# Designing a minibinder for a phage integrase domain

This site posed a problem of mixed chemistry. Aromatic and aliphatic side chains lay among lysines, an arginine and aspartates, so a binder had to cover greasy surface while accommodating charged groups that are costly to take out of water. The target was the N-terminal SAM-like domain of a phage integrase from Bacillota, and the binder was a helical protein of 93 residues.

Target sequence: MAIEILKDFEEYLIKEGKMQKTIISYTGDVKMFLDYLKDKGIAFNGNLNRFYITSYKDHLLKENYTISTINKKINSLNAFNQFLILNGLCHERVLAPNKDKIKIAK

Starting binder: MSEEERRLALLYELAAMEARVFSQLGGEMQDFYKRLYREVQEIDRQLGPGASAAERGRAVQQRLREIEQDPEFRRDVEEFLADFEEYVAFKSQ

Folding the sequences together gives this model.
């Protein structure tokens, strides 16, 4: 796990004007996810794959987190994904599953 | 186990996990994932408990090729397989 990446994410949230409570929540959720990847033996380098996210959702279900809590944690990871893209560490969004519906609605 | 068999086993495992997560979490589910869930269930039923993960992976691969021929799902299948290939490469370092 890149400790500096998580620190940079916190600074990014501060620069975006997020409230302190939100910053603590988002960075805590991201830390839990990165710890999960480390425990699975995945050497996180800043790039994300949707199957990391799918595996993590499955893990949270097995740990009996509620759907609401899981979705809240996934929202934090969506913000992290955007940060990674802006910093050139990740090349695509892995947490935007409804692009097809958005196109139809327009 | 050959390298091809290992890749097919991983393909099955990831497809089954995707199907399970979407069936369990509820919320908005794309038609592709609803179909993937049904296909994985049918493959498991047809092959039975004795089939290897690689045999299931081969069946999943064949069904994805068939689903891809439907224009409504072609992009979804292409994205799924692209993510799979990237995941395999990343795990291999």
């Amino acid at each position: 796990m890149a400790i500096e990446i998580l620190k940079d994410f916190e600074e990014y949230l501060i620069k975006e004007g997020k409230m302190q409570k939100t910053i603590i929540s988002y960075t805590g959720d991201v830390k839990m996810f990165l710890d999960y990847l480390k425990d699975k033996g995945i050497a996180f380098n800043g790039n994300l794959n949707r199957f990391y996210i799918t595996s993590y959702k499955d893990h949270l279900l097995k740990e009996n987190y509620t759907i609401s809590t899981i979705n809240k944690k996934i929202n934090s990871l969506n913000a992290f994904n955007q940060f990674l893209i802006l910093n050139g560490l990740c090349h695509e969004r892995v947490l935007a599953p409804n692009k097809d519906k958005i196109k139809i609605a327009k | 186990m050959s390298e091809e068999e290992r890749r097919l086993a991983l393909l099955y495992e990831l497809a089954a996990m995707e199907a399970r997560v979407f069936s369990q979490l509820g919320g908005e589910m794309q038609d592709f994932y609803k179909r993937l869930y049904r296909e994985v269930q049918e493959i498991d039923r047809q092959l039975g408990p004795g089939a290897s993960a690689a045999e299931r992976g081969r069946a999943v691969q064949q069904r994805l090729r068939e689903i891809e021929q439907d224009p409504e799902f072609r992009r979804d299948v292409e994205e799924f397989l692209a993510d799979f290939e990237e995941y395999v490469a990343f795990k291999s370092q």

Every structure and outcome here was computed, with prediction rather than an assay deciding each verdict. A script made each candidate by mutating the incumbent, the best design so far, and mutations were carried forward only when the candidate fared better.

## 1. Q24V

Binder Gln24, in helix 1, rested against target Leu61. Carrying Q24V, the binder was predicted to attach far less firmly. No reliable bound arrangement emerged. Valine is greasier than glutamine, but it is also shorter and less suited to a helix, and may have failed to reach the leucine.

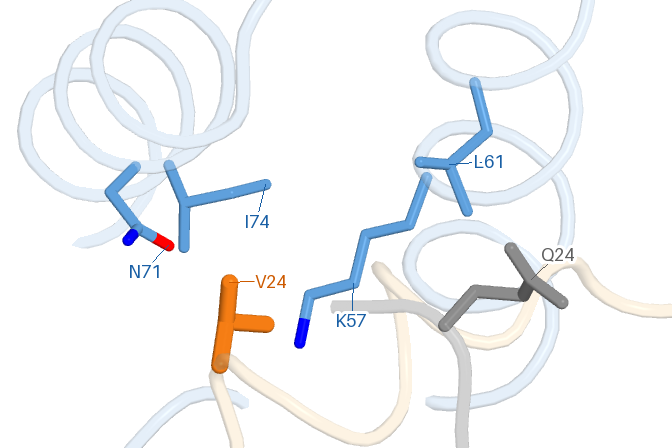
Q24V on the incumbent's pose near target Lys57, Leu61, Asn71 and Ile74, with the old side chain gray, the new one orange and target residues blue. The close-ups each come from a single predicted structure, whose polar contacts are dashed; the discussion ignores those that don't recur across predictions.

## 2. R20M/Y87A

In helix 1, binder Arg20 formed a salt bridge with target Asp58, close to the like charge of Lys62. Binder Tyr87, in helix 4, lay against target Asn49, Phe51 and Tyr52. Introducing R20M/Y87A sharply lowered the predicted affinity. The complex could not be modelled with confidence. A charge pair and an aromatic ring were removed together, and either loss could have been responsible.

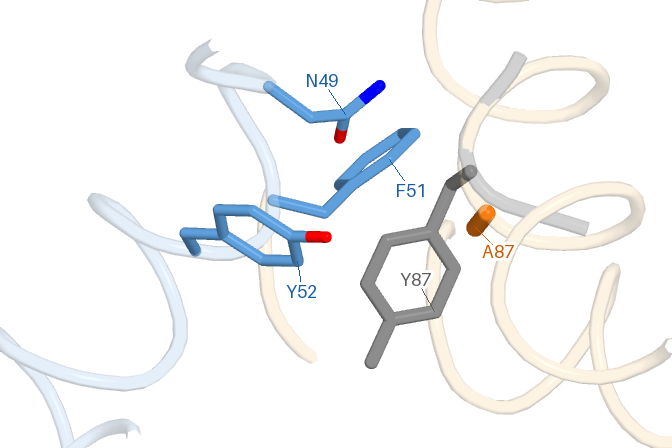
Y87A on the incumbent's pose, beside target Asn49, Phe51 and Tyr52.

## 3. F84L/E86R

In helix 4, binder Phe84 touched target Phe51, while binder Glu86 hydrogen-bonded to target Asn47 near the like-charged Glu92. The F84L/E86R variant was predicted to engage the target less strongly than the incumbent did. Its placement was uncertain. Any relief of repulsion with Glu92 may have been outweighed by losing the ring or by bringing a positive charge toward target Arg50.

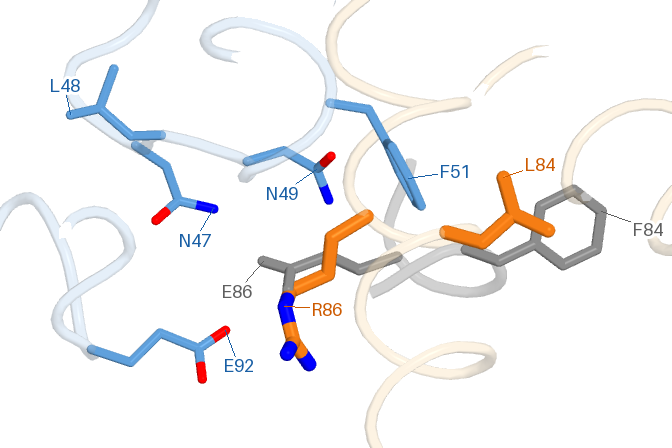
F84L/E86R on the incumbent's pose, with target Asn47, Asn49, Phe51 and Glu92.

## 4. F22Y

Binder Phe22, in helix 1, had no lasting contact with the target. Grafting F22Y onto the incumbent greatly improved its predicted grip, and this candidate became the incumbent.

Tyr22 hydrogen-bonded to target Thr54, Lys57 and Asp100 and packed against Thr54 and Lys99. The binder shifted, bringing its Val21 to target Leu61, its Tyr33 to Lys99 and its Glu79 into a hydrogen bond with Asn98, while its Glu18 drew back from Phe51 and Thr54. The only addition was a hydroxyl, which can both donate and accept hydrogen bonds. It probably let the ring settle among polar groups that phenylalanine could not satisfy.

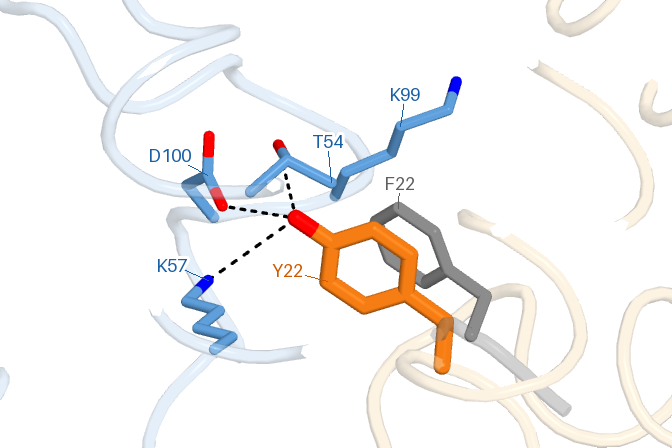
F22Y with target Thr54, Lys57, Lys99 and Asp100.

## 5. G26L/G27L

Binder Gly26 and Gly27, in the loop after helix 1, made no persistent target contacts. G26L/G27L was predicted to be strongly detrimental to binding. No dependable pose was found. Glycine permits tight turns and takes little room, so the leucines may have distorted the loop or crowded the target.

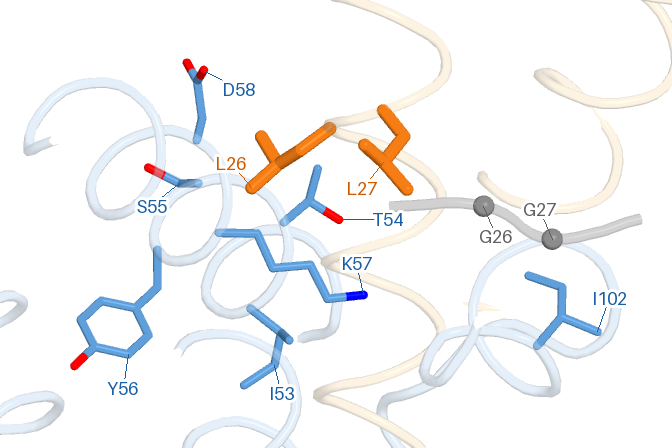
G26L/G27L on the incumbent's pose, near target Ile53 through Asp58 and Ile102.

## 6. F90L

Binder Phe90, in helix 4, covered target Asn49, Phe51 and Tyr52. With F90L, the binder was expected to attach much less firmly. Leu90 only grazed Tyr52, and the pose moved. Binder Glu18 gained interactions with target Arg50 and Thr54, but binder Tyr22 lost Thr54 and Val21 lost target Leu61. The aromatic patch apparently needed a broad, flat ring, and greasiness alone was not enough.

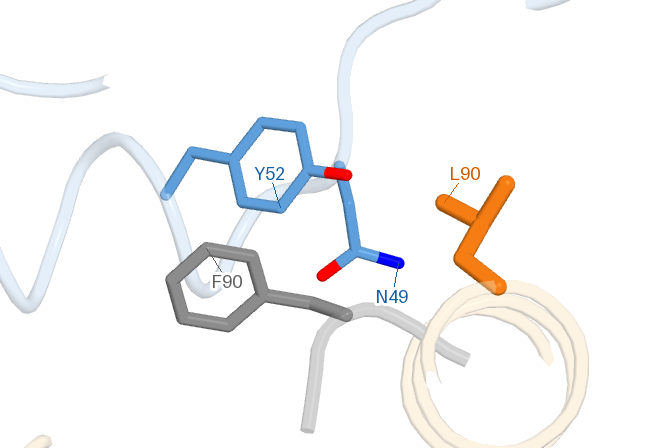
F90L beside target Asn49 and Tyr52, with the old binder laid onto the new pose.

## 7. M17R/Y22V

Binder Met17, in helix 1, lay across target Thr54, Ser55 and Asp58. Binder Tyr22 hydrogen-bonded to target Thr54, Lys57 and Asp100. Introducing M17R/Y22V greatly reduced the computed affinity. The binder found no convincing placement. Valine lacked both the reach and the hydroxyl of tyrosine, a plausible cause, although the arginine's share could not be separated.

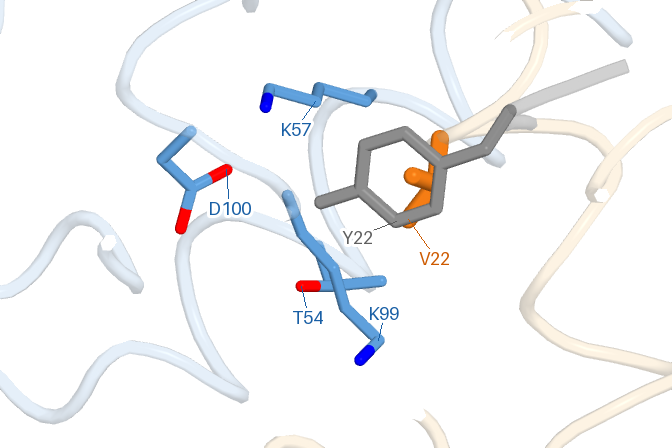
Y22V on the incumbent's pose, with target Thr54, Lys57, Lys99 and Asp100.

## 8. M17S/R20E

Binder Met17 packed on target Thr54, Ser55 and Asp58, while binder Arg20 paired with Asp58 and brushed Lys62. In the prediction, the M17S/R20E variant engaged the target far less strongly than the incumbent did. Ser17 made no stable contact, and Glu20 placed a negative charge near Asp58. Packing of binder Tyr22 on target Thr54 and of binder Leu25 on target Ile70 also disappeared. Lost coverage and new repulsion could both have contributed.

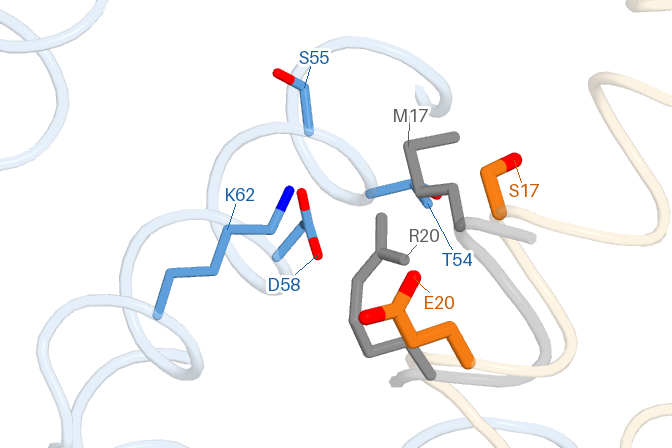
M17S/R20E with target Thr54, Ser55, Asp58 and Lys62.

## 9. V21T/E28D

Binder Val21, in helix 1, sat against target Lys57, Asp58 and Leu61, and binder Glu28, in the following loop, formed a salt bridge with target Lys101. Grafting on V21T/E28D loosened the predicted grip. Thr21 kept Lys57 and Leu61 but lost Asp58. Asp28 traded the salt bridge for backbone hydrogen bonds with target Pro97 and Asn98, and binder Leu25 left target Ile70. A hydroxyl may have suited the greasy contact poorly, or the shorter acid may have fallen short of the lysine.

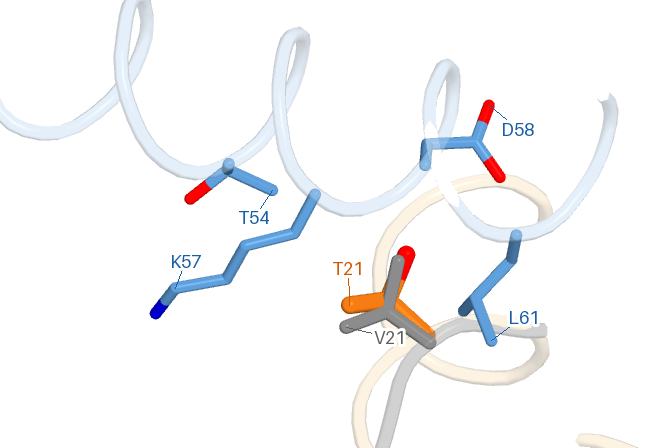
V21T with target Thr54, Lys57, Asp58 and Leu61.

## 10. Y22F/L25I

Binder Tyr22 bonded to target Thr54, Lys57 and Asp100, and binder Leu25, in the loop, nestled against target Lys57, Ile67 and Ile70. Y22F/L25I was predicted to be highly detrimental to binding. Phe22 touched target Lys57 and Ile102 without hydrogen bonding, Ile25 moved to Leu61 and Ile102, and binder Glu86 lost a salt bridge with target Arg50. Given candidate 4, the missing hydroxyl was a likely cause, so isoleucine's own effect remained unclear.

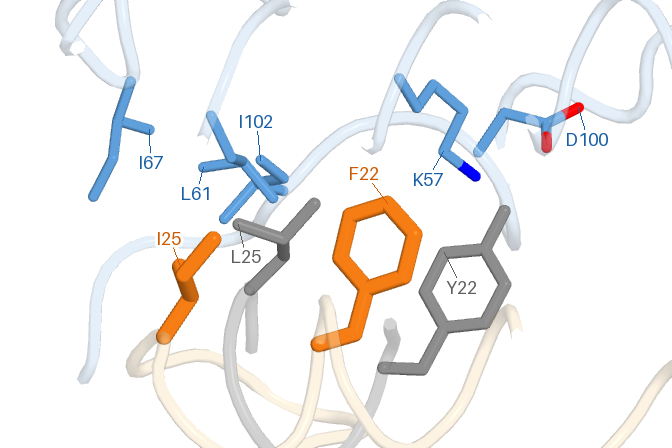
Y22F/L25I with target Lys57, Leu61, Ile67, Asp100 and Ile102, the old binder laid onto the new pose.

## 11. M17S/G26T

Binder Met17 contacted target Thr54, Ser55 and Asp58, whereas binder Gly26 had no regular partner. Carrying M17S/G26T, the binder was predicted to hold on far less firmly. No trustworthy complex emerged. Serine may have left the target helix uncovered, and branched threonine may have strained the loop, but neither mutation was tested alone.

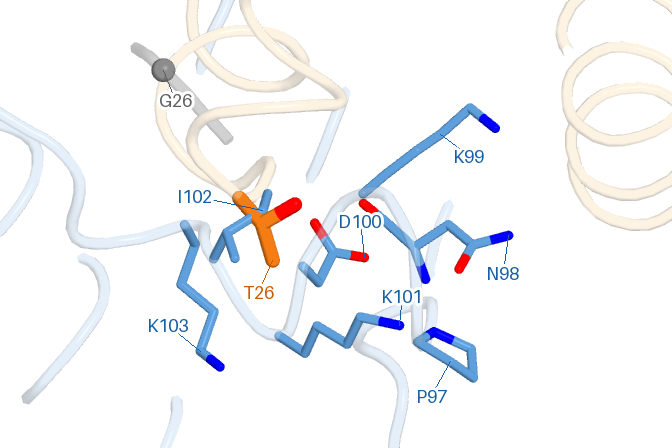
G26T on the incumbent's pose, beside target Pro97 through Lys103.

## 12. E28R

Binder Glu28 was paired with target Lys101. Introducing E28R steeply lowered the predicted affinity. The pose became unreliable. The likeliest reason was charge reversal, which would turn attraction to this lysine-bearing target loop into repulsion.

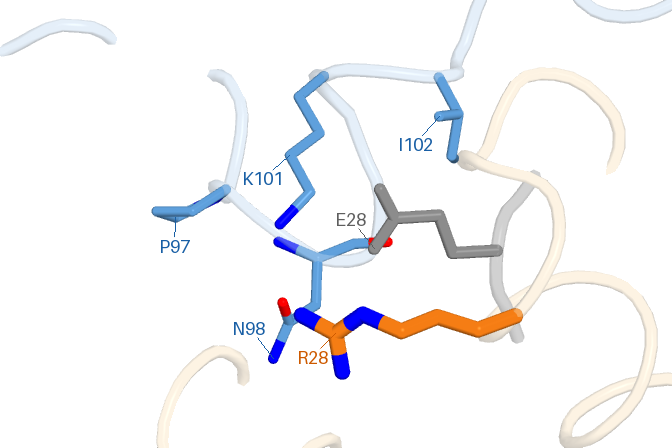
E28R on the incumbent's pose, with target Pro97, Asn98, Lys101 and Ile102.

## 13. E79A

Binder Glu79, in helix 4, hydrogen-bonded to target Asn98. The E79A variant was computed to engage the target much less strongly than the incumbent did. Its docking was uncertain. Alanine could not supply that side-chain bond, and removing an acid near the target's lysines may have added to the cost.

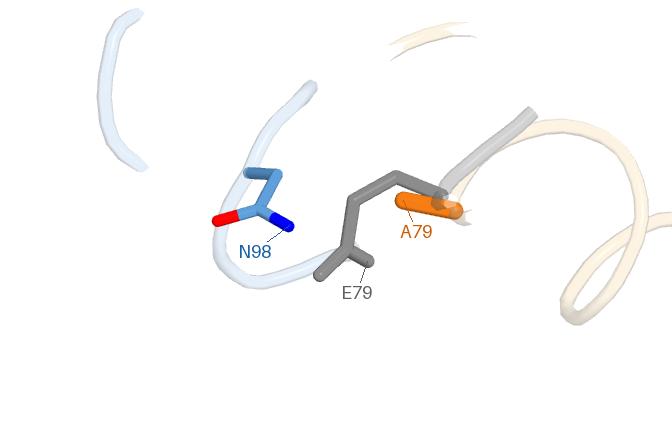
E79A on the incumbent's pose, beside target Asn98.

## 14. E18A

Binder Glu18, in helix 1, only skimmed target Phe51, Thr54 and Lys99. Grafting E18A onto the incumbent weakened its predicted grip. Ala18 had no consistent contact, and packing was lost between binder Tyr22 and target Thr54 and between binder Tyr33 and target Lys99. The glutamate may have supported its neighbours or attracted Lys99 from a distance.

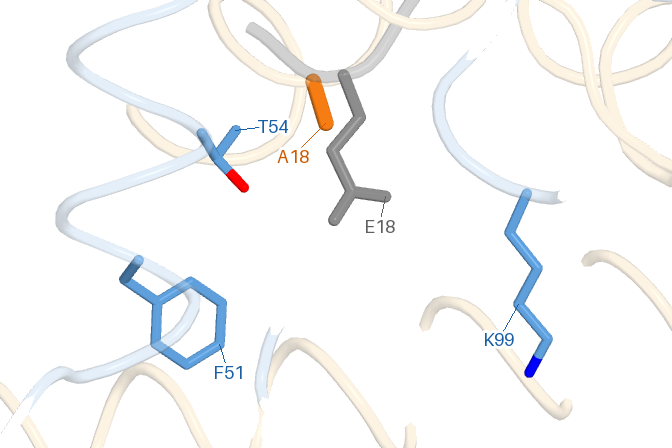
E18A with target Phe51, Thr54 and Lys99.

## 15. E68A/Y87W

Binder Glu68, in helix 3, made no steady contact with the target, and binder Tyr87 leaned on target Phe51. E68A/Y87W was predicted to be beneficial for binding, and both mutations entered the incumbent. Ala68 still had no partner, Trp87 kept Phe51, and binder Leu25 lost target Ile70. The larger indole may have covered Phe51 better, but the contacts did not explain the gain, and neither mutation could be credited alone.

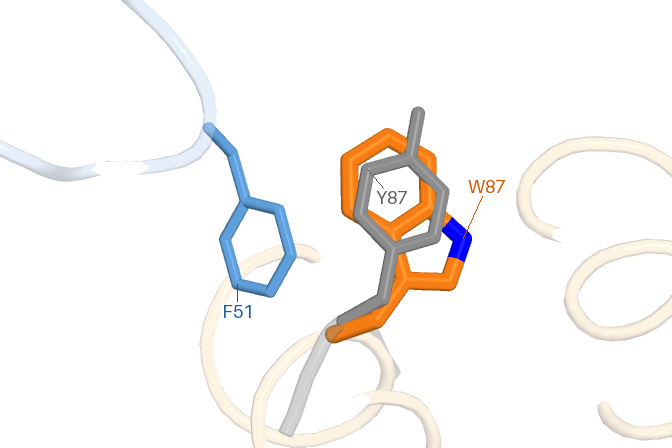
Y87W beside target Phe51.

## 16. L25W/F90M

Binder Leu25 now touched target Lys57 and Ile67, while binder Phe90 covered target Asn49, Phe51 and Tyr52. With L25W/F90M, the binder was expected to attach far less firmly. Trp25 added target Leu61 and Ile70 and a hydrogen bond to Asn71, but Met90 retained only Phe51. Binder Tyr22 lost target Lys57, and binder Glu28 lost a backbone bond to target Pro97. Tryptophan's bulk may have displaced its neighbours, though candidate 6 suggested that losing the Phe90 ring could have sufficed.

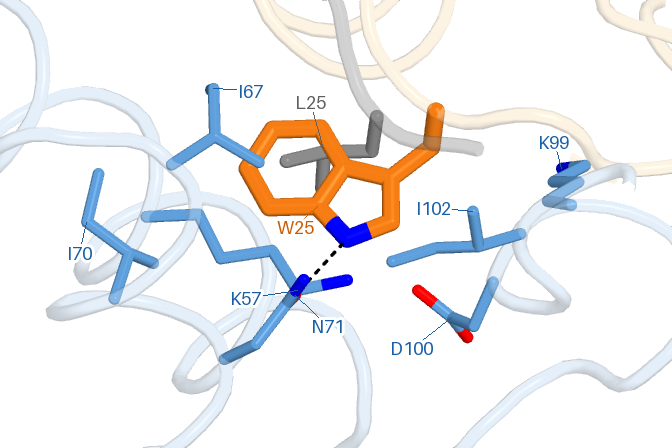
L25W with target Lys57, Ile67, Ile70, Asn71 and Ile102.

## 17. Y22Q/G27Q

Binder Tyr22 hydrogen-bonded to target Thr54 and Lys57 and packed on both and on Lys99. Binder Gly27 lightly touched the target loop from Pro97 to Lys101. Introducing Y22Q/G27Q greatly lowered the modelled affinity. Gln22 merely brushed Lys57, and Gln27 had no stable partner. As the pose shifted, binder Met17 gained target Ser55 and Glu18 traded Lys99 for Thr54, while binder Val21 and Leu25 lost target Leu61 and Ile67. A flexible amide probably could not replace a hydroxyl held on a rigid ring, though losing the glycine may also have mattered.

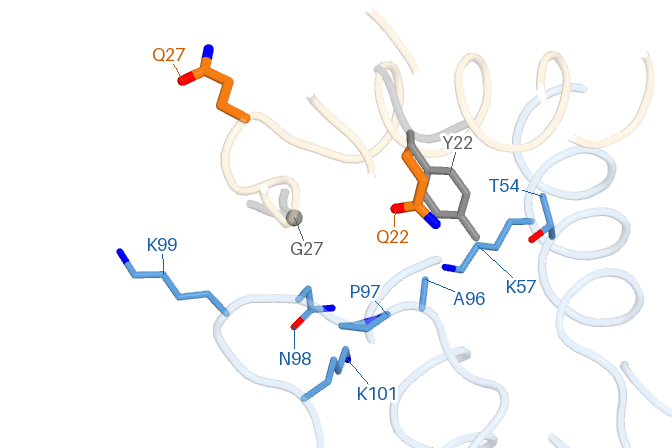
Y22Q/G27Q with target Thr54, Lys57, Pro97, Asn98, Lys99 and Lys101.

## What the target asked of a binder

The best design was candidate 15, carrying F22Y/E68A/Y87W. Its interface was modelled with confidence, and it was predicted to bind far better than the starting design.

Final binder: MSEEERRLALLYELAAMEARVYSQLGGEMQDFYKRLYREVQEIDRQLGPGASAAERGRAVQQRLREIAQDPEFRRDVEEFLADFEEWVAFKSQ

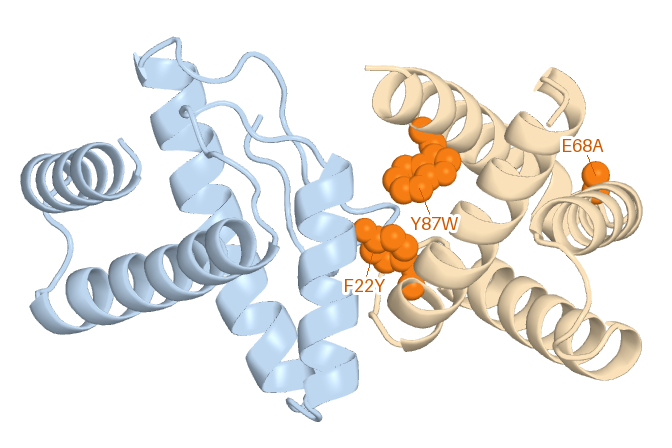
The final complex, with the target pale blue, the binder pale orange and the side chains that differ from the start as orange spheres.

The predictions most clearly favored tyrosine at binder position 22, with a ring to pack and a hydroxyl to bond at target Thr54 and Lys57. They also favored aromatic cover for the patch around target Phe51, through binder Phe90 and, less certainly, Trp87. Binder Met17, Val21, Gln24 and Leu25 covered the target surface from Thr54 to Ile67, though only position 24 was tested alone.

Around this packing, the predictions favored complementary charge. In the final model, binder Arg20 paired with target Asp58, binder Glu18 and Asp83 with target Lys99, and binder Asp83 and Glu86 with target Arg50. Glutamate was also preferred at binder position 79 and at position 28, whose backbone joined that of Met29 in bonding to the target loop around Asn98.

The predictions argued against a positive charge at binder position 28, valine at 24, alanine at 18 or 79, and a nonaromatic side chain at 90. On the weaker evidence of paired mutations, they also favored keeping Arg20 and the loop glycines at 26 and 27.